A glutamate on a loop of CmoB, a tRNA-modifying enzyme from Pseudomonadota, marks this site: the starting nanobody runs its CDR2 backbone along it, beside a valine-rich patch. All structures and binding effects here are computed, and nothing has been measured.

The target sequence is MFYHRRSPIEHLLALKDCLVKGGELVLETLVVEGDQHQVLVPEDRYAQMRNVWFLPSVPALELWLRRAGFSDVRCVDVSVTSVEEQRGTEWMKYQSLSDFLDPTDHSKTIEGLPAPIRAVIVAKK

The starting nanobody is QVQLQESGGGLVQAGGSLRLSCAASGSSISTYYAGWYRQAPGKQREFVAISLRKYPYYAGSVKGRFTISRDNAKNTVYLQMNSLEPEDTAVYYCNVNTGRPEYWGQGTQVTVSA

Folding the sequences together gives this model.
């Protein structure tokens, strides 16, 4: 998953190198609310997940893709419920994202951090 | 516990405008993300817009033409659609999403004629 990458820019460059000219990248990942300057760097757990390194906003991720040399960068889907991914531990296996949100403010995780949004971004080589 | 009712759809000529409304009942939607999706005949449902607290996001095909907004006092989400084109023809669905549960309206038809 992209948000588990310690070197997200190098990963985007590697993905670009795998495409033919005119080929498209479809990137599905977690993002957070924000403008082009927002990248969340969790200190510890994020929605109870370990090893979450960088969570950009959609505009920040679009900027990263453009700086990596992609063109025609556009967001084609945004969803709050799309983050039902398995963890490497059994206790995470049966939980949903809503179990990790603040019950009084669903825009926040239980750790008090901005809640995740699933985004699908498309870009051309 | 939330029920959603879309309204404001209809027939409009290309270049025209419509404002869709999504009235919520049962519970306040002020703490939830809300958005709009659309489905044209024979196509998969596609994302249109989502209203976050500060930073709404739009599909690339509608950015600059459509504006999502909400009025929490009326428990309602809006989609202002300007510069409509025939390819905007679809059933538009309101969605209110908390991770669990997710609520959908019944949809409102928008038809844009040349």
């Amino acid at each position: 998953m992209f948000y588990h990458r310690r070197s997200p820019i190098e990963h985007l460059l590697a993905l670009k190198d795998c495409l033919v000219k005119g080929g498209e990248l479809v990137l599905e990942t977690l993002v957070v609310e924000g403008d082009q300057h927002q990248v969340l760097v969790p200190e510890d757990r994020y929605a109870q997940m370990r090893n979450v390194w960088f969570l950009p906003s959609v505009p920040a991720l679009e900027l990263w893709l453009r700086r990596a040399g992609f063109s025609d960068v556009r967001c084609v889907d945004v969803s709050v419920t799309s983050v039902e991914e398995q963890r490497g531990t059994e206790w995470m296996k049966y939980q949903s994202l809503s179990d990790f949100l603040d019950p009084t403010d669903h825009s926040k995780t239980i750790e008090g951090l901005p809640a995740p949004i699933r985004a699908v971004i498309v870009a051309k080589k | 516990q939330v029920q959603l009712q879309e309204s404001g759809g209809g027939l409009v000529q290309a270049g025209g405008s419509l404002r869709l409304s999504c009235a919520a009942s049962g519970s306040s939607i002020s703490t939830y993300y809300a958005g709009w999706y659309r489905q044209a005949p024979g196509k998969q449902r596609e994302f249109v817009a989502i209203s976050l607290r500060k930073y709404p996001y739009y599909a690339g095909s509608v950015k600059g033409r459509f504006t999502i907004s909400r009025d929490n006092a009326k428990n309602t989400v809006y989609l202002q659609m300007n510069s409509l084109e025939p390819e905007d023809t679809a059933v538009y669905y309101c969605n209110v999403n908390t991770g669990r549960p997710e609520y959908w309206g019944q949809g409102t038809q928008v038809t844009v004629s040349a």

Residues are numbered sequentially along each chain, with no antibody numbering scheme. The glutamate is target E33, and the patch includes target V76, V78 and V80. Each round changes the parent, the best design so far.

What does Y32F + Y55L do to the starting design? The pair is predicted to weaken binding. In the parent, Y32 of CDR1 rests on target H106, while Y55 of CDR2 covers target E33, G34 and D35. The variant has no reliable pose, so neither change can be singled out.

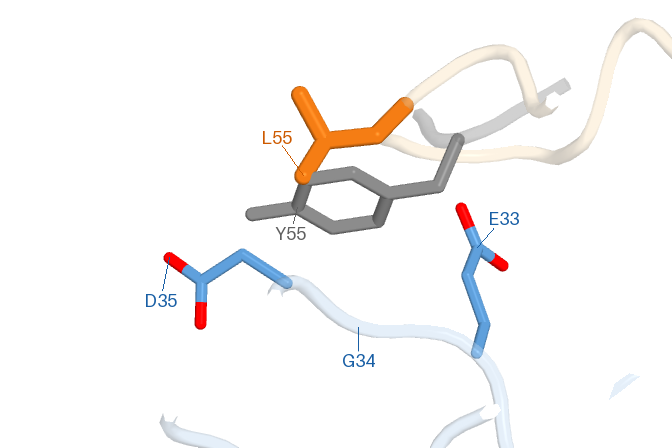
Y55L beside target E33, G34 and D35, with the old side chain gray, the new one orange and target residues blue. The close-ups each come from a single predicted structure, whose polar contacts are dashed; the text goes by what most predictions agree on, which may be fewer bonds.

How does L52A in CDR2 fare? It brings a predicted loss. The leucine lies against target E33 and I117, and a methyl group probably cannot fill that space, though the variant's placement is too uncertain to tell.

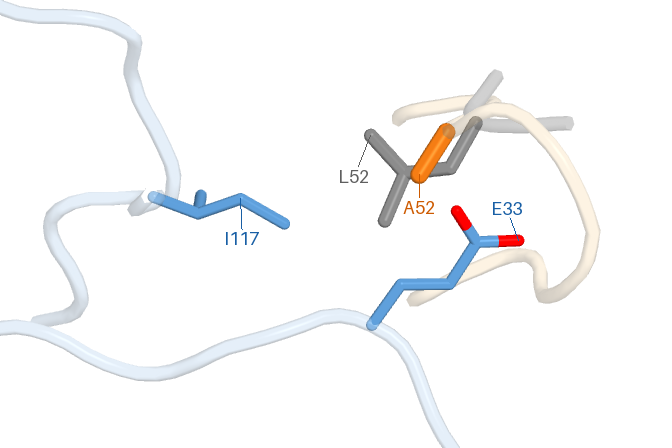
L52A with target E33 and I117.

What happens with N97R + T98D in CDR3? Together they are predicted to diminish binding. Binder N97 sits on target V80, and T98 grazes target H106. Burying new charges here could be costly, but no dependable pose emerges to check this.

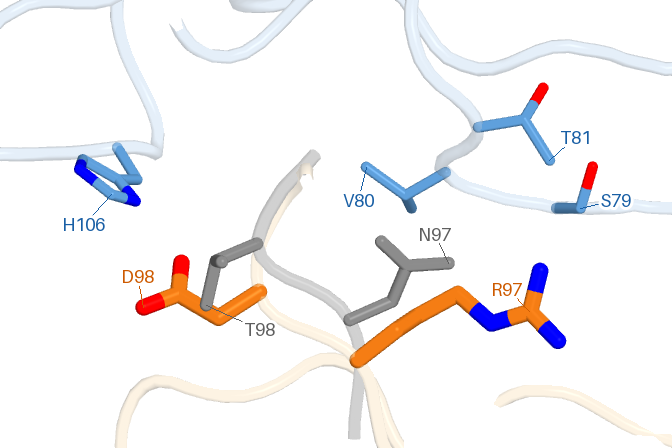
N97R + T98D near target S79, V80, T81 and H106.

What follows from Y57H in CDR2? A predicted loss. The tyrosine hydrogen-bonds to the backbone of target G34 and lies across target V58, P59 and V78. Histidine, shorter and more polar, may struggle to do both jobs; the model cannot place this variant firmly.

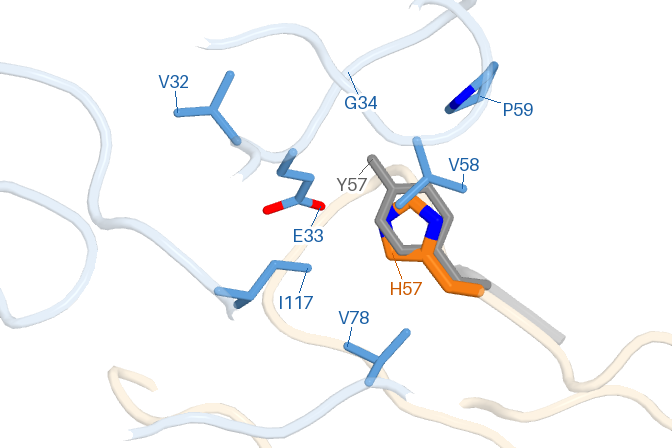
Y57H among target G34, V58, P59, V78 and their neighbors.

How does L52S compare with the parent? It is predicted to weaken binding, and its docking is uncertain. Like alanine, serine lacks the nonpolar bulk that leucine presumably needs to reach both target E33 and I117.

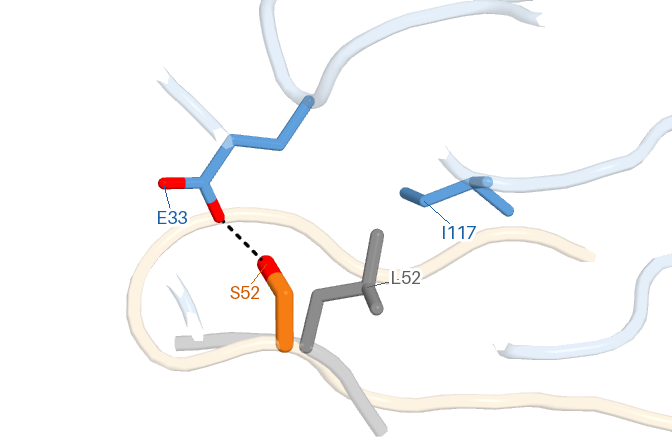
L52S with target E33 and I117.

What comes of L52T + Y57R? The result is a predicted loss. Both changes put more polar side chains on nonpolar contacts, one at target I117 and the other at target V58, P59 and V78. With no trustworthy pose, their shares remain unknown.

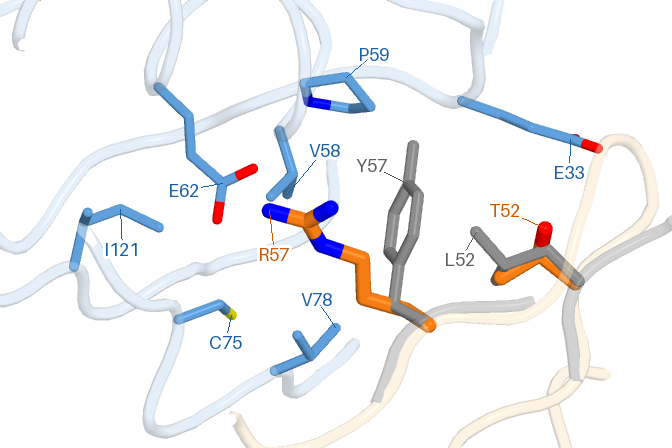
L52T + Y57R laid onto the parent's pose, near target E33, V58, P59, E62 and V78.

And Y55H + E102L? This round is predicted to diminish binding. Binder Y55 covers the target's E33 loop, whereas E102 in CDR3 has no lasting contact. The variant settles into no clear pose, and the contacts do not reveal which change matters.

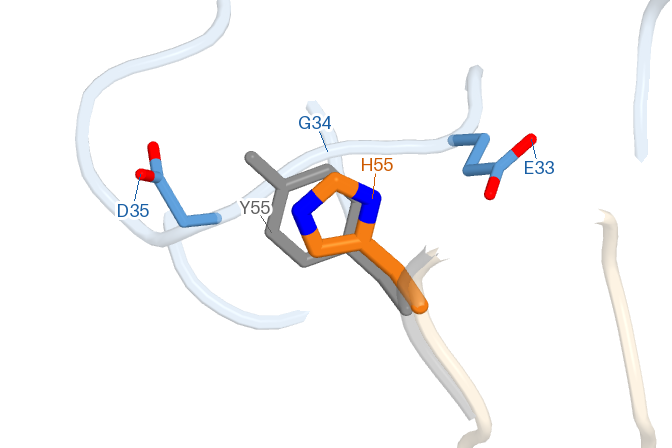
Y55H beside target E33, G34 and D35.

What is the effect of R53T + G99Y? The pair is predicted to strengthen binding. In CDR2, R53 hydrogen-bonds to target S107; T53 gives that up, keeps the backbone bond to target E33 and adds a side-chain bond to it. In CDR3, G99 only brushes target V80 and T81, but Y99 nestles against target V80, L97 and L101 and bonds to the backbone of target P116. Binder Y33 loses touch with target I117. Either change could account for the improvement, and both pass into the new parent.

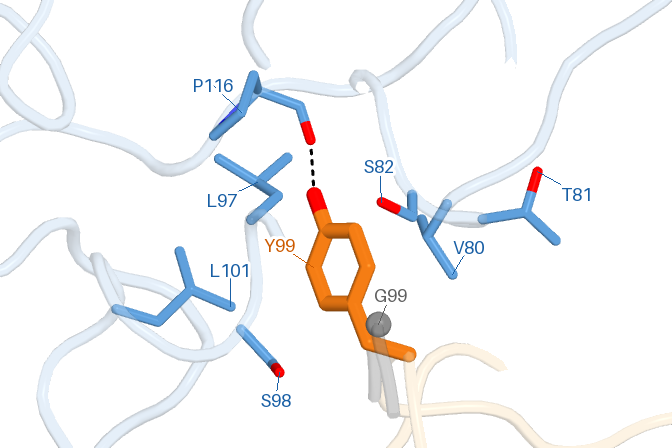
G99Y among target V80, L97, L101, P116 and their neighbors.

How does Y33E in the binder's CDR1 turn out? It gives a large predicted loss. The tyrosine leans on target V80, and a carboxylate would likely pay heavily for shedding water against that valine. The variant's pose is unresolved.

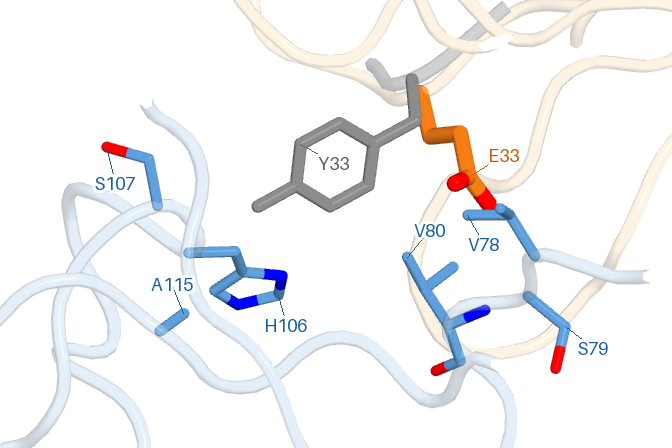
Binder Y33E laid onto the parent's pose, near target V78, V80, H106 and S107.

What do Y55R + T98I do together? They are predicted to weaken binding. Binder R55 keeps the backbone bond to target E33 and adds a bond to the backbone of target G34, but stops packing on E33, which binder K54 now touches. Binder I98 rests on target H106 without the hydrogen bonds T98 makes there, and binder Y57 loses a bond to the backbone of target V32. The lost bonds may outweigh the new one, but neither change is isolated.

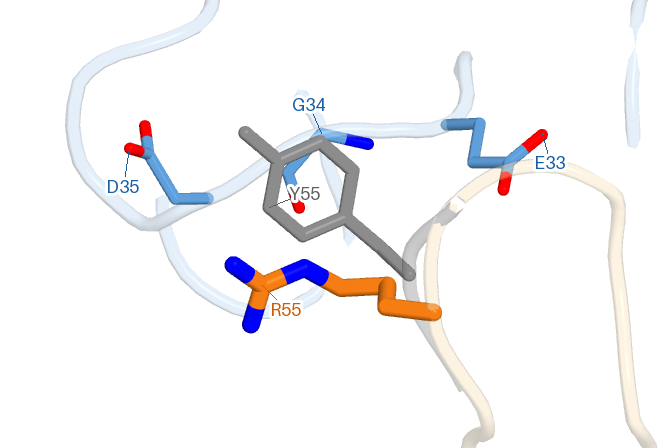
Y55R beside target E33, G34 and D35.

What about I50K in CDR2? A predicted loss follows, with no convincing pose. The isoleucine meets target V78, a hydrophobic contact that probably suits a charged lysine poorly.

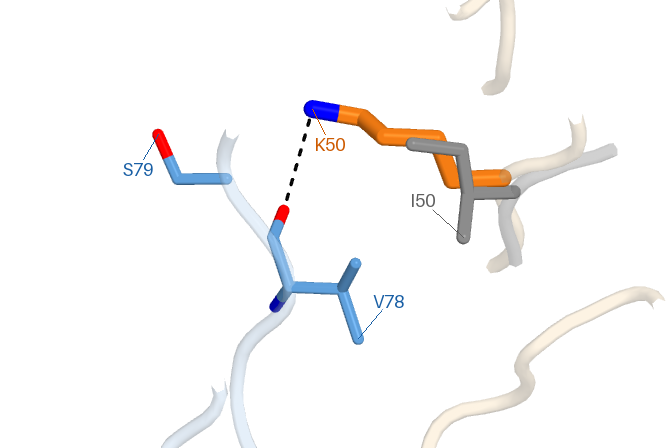
I50K near target V78 and S79.

Where does Y55I leave the design? It is predicted to diminish binding. Isoleucine keeps the backbone bond to target E33 and still touches target G34 and D35, but packing on E33 passes to binder K54. Farther off, binder T98 loses its backbone bond to target H106, and binder Y99 lets go of target L97 and P116. Branching close to the backbone may fit this spot badly and shift the whole nanobody.

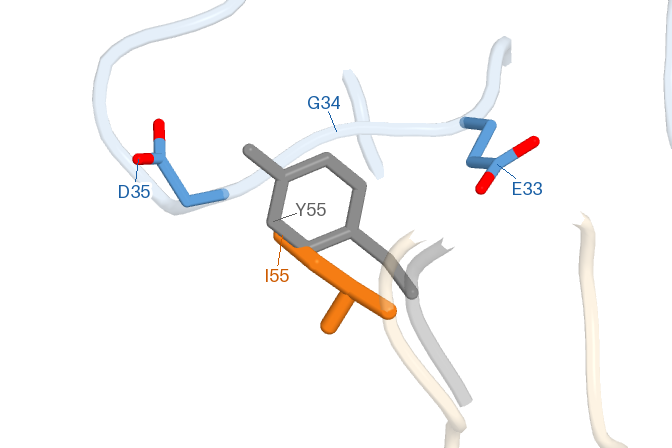
Y55I beside target E33, G34 and D35.

What does P56S in CDR2 bring? A predicted gain, so it joins the parent. Neither proline nor serine touches the target steadily, and binder Y57 even loses its bond to the backbone of target V32. The contacts do not explain the result; perhaps removing the proline ring lets the loop relax.

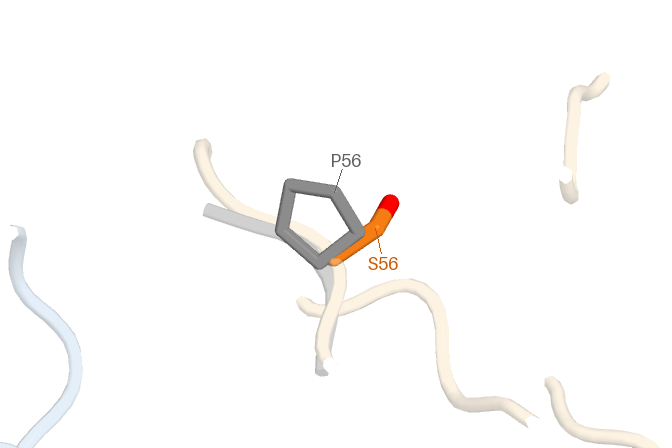
P56S, with no target residue close enough to be drawn.

How does T98N + Y99H perform? It is predicted to boost binding. In this parent, T98 only skims target H106, whereas N98 packs against it and bonds to it through the binder backbone. Binder H99 drops the tyrosine's contact with target A115, but retains target V80, L97 and L101 and bonds to the backbones of both P116 and H106. A firmer hold on H106 is a plausible cause, and the changes carry forward together.

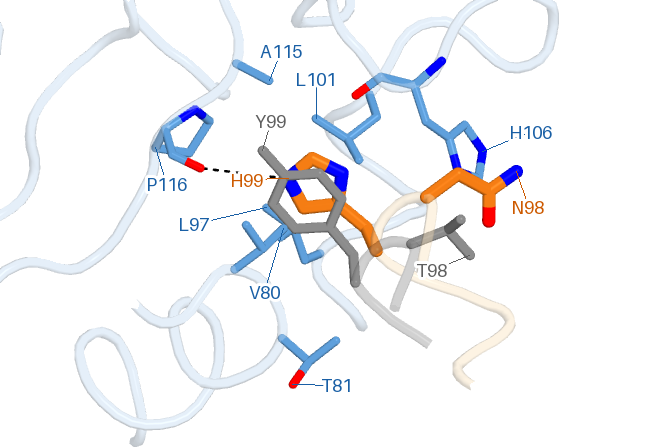
T98N + Y99H among target V80, L97, L101, H106 and P116.

What results from L52E + R100P? The predicted loss is large, and the complex cannot be modelled with confidence. Replacing L52 puts a negative charge beside target E33 and nonpolar I117. Binder R100 hardly reaches target H106, but proline could distort CDR3, so either change may contribute.

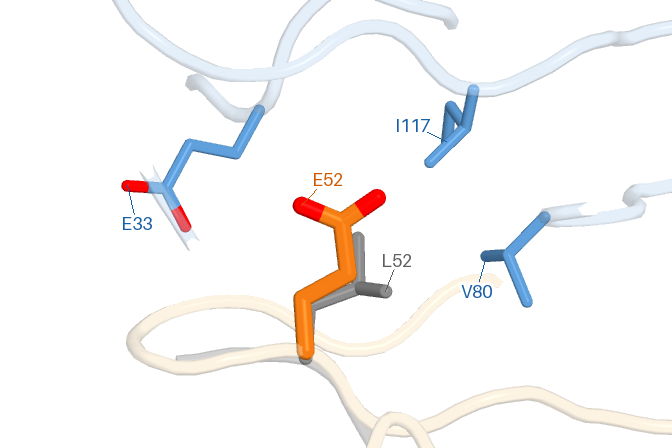
L52E near target E33, V80 and I117.

What does Y55F do? Predicted binding stays about level, and the parent is kept. Phenylalanine preserves the backbone bond to target E33 and the packing on E33, G34 and D35, suggesting that the tyrosine hydroxyl adds little.

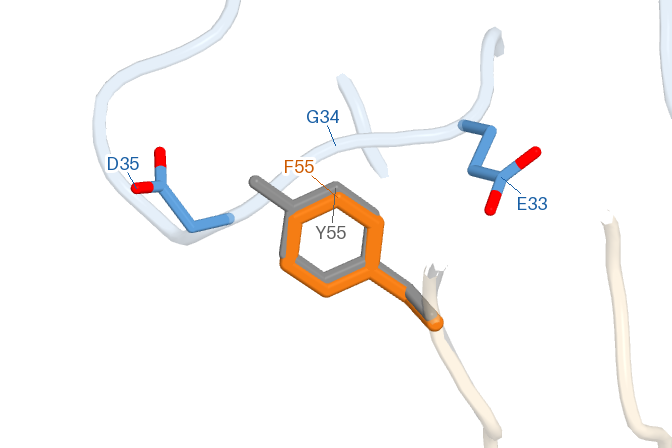
Y55F beside target E33, G34 and D35.

And Y55E? This too leaves predicted binding about the same, and the parent stands. The glutamate loses target D35 but still bonds through its backbone to target E33 and packs on E33 and G34. Binder R100 gains a salt bridge with target D99, which may compensate. A ring seems dispensable: phenylalanine and glutamate both keep the packing on E33 that isoleucine and arginine lack.

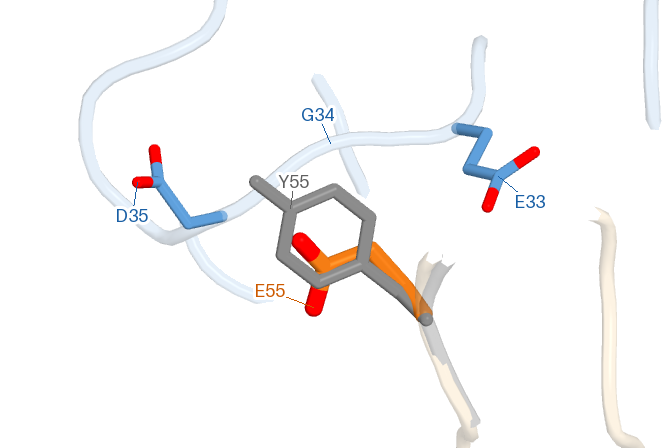
Y55E beside target E33, G34 and D35.

How does L52A fare in the current parent? It is predicted to weaken binding sharply. Alanine still touches target E33 but no longer reaches target I117. Binder Y33 picks up I117, while binder Y57 comes off target V78, suggesting that the leucine also supports the packing around it.

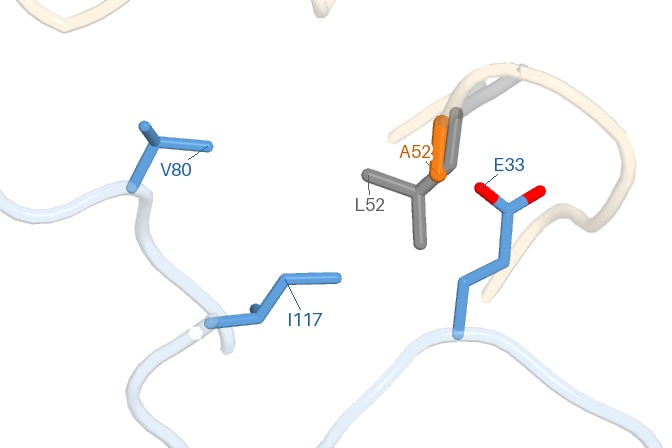
L52A near target E33, V80 and I117.

The best design overall carries R53T + P56S + T98N + G99H, with position 99 passing through tyrosine on the way. It shows a large predicted gain over the start, and its interface is modelled with confidence.

Its sequence is QVQLQESGGGLVQAGGSLRLSCAASGSSISTYYAGWYRQAPGKQREFVAISLTKYSYYAGSVKGRFTISRDNAKNTVYLQMNSLEPEDTAVYYCNVNNHRPEYWGQGTQVTVSA

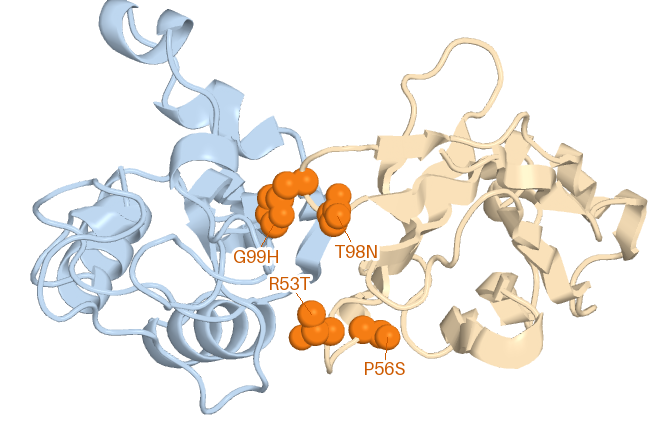
The final complex, target pale blue and binder pale orange, with side chains that differ from the start as orange spheres.

What, then, does this target want from a binder? The predictions favor a CDR2 whose backbone at positions 53 to 55 hydrogen-bonds to target E33, with T53 adding a side-chain bond. Position 55 accepts tyrosine, phenylalanine or glutamate, and serine does better than proline at 56. Around this polar anchor they favor bulky, uncharged side chains: binder L52 on target I117, I50 on target V78, Y33 on target V80, and Y57 across target V58, P59 and V78. Framework Y37 and F47 also meet the target's V78 strand, though neither is varied here.

In CDR3, the favored arrangement has binder N98 against target H106 and a hydrogen-bonding ring at 99, tucked among target V80, L97 and L101; the evidence for these, as for T53, comes from paired changes. The predictions argue against shrinking binder L52, putting histidine at 57 or isoleucine at 55, and placing charge on the valine patch from binder positions 33 or 50.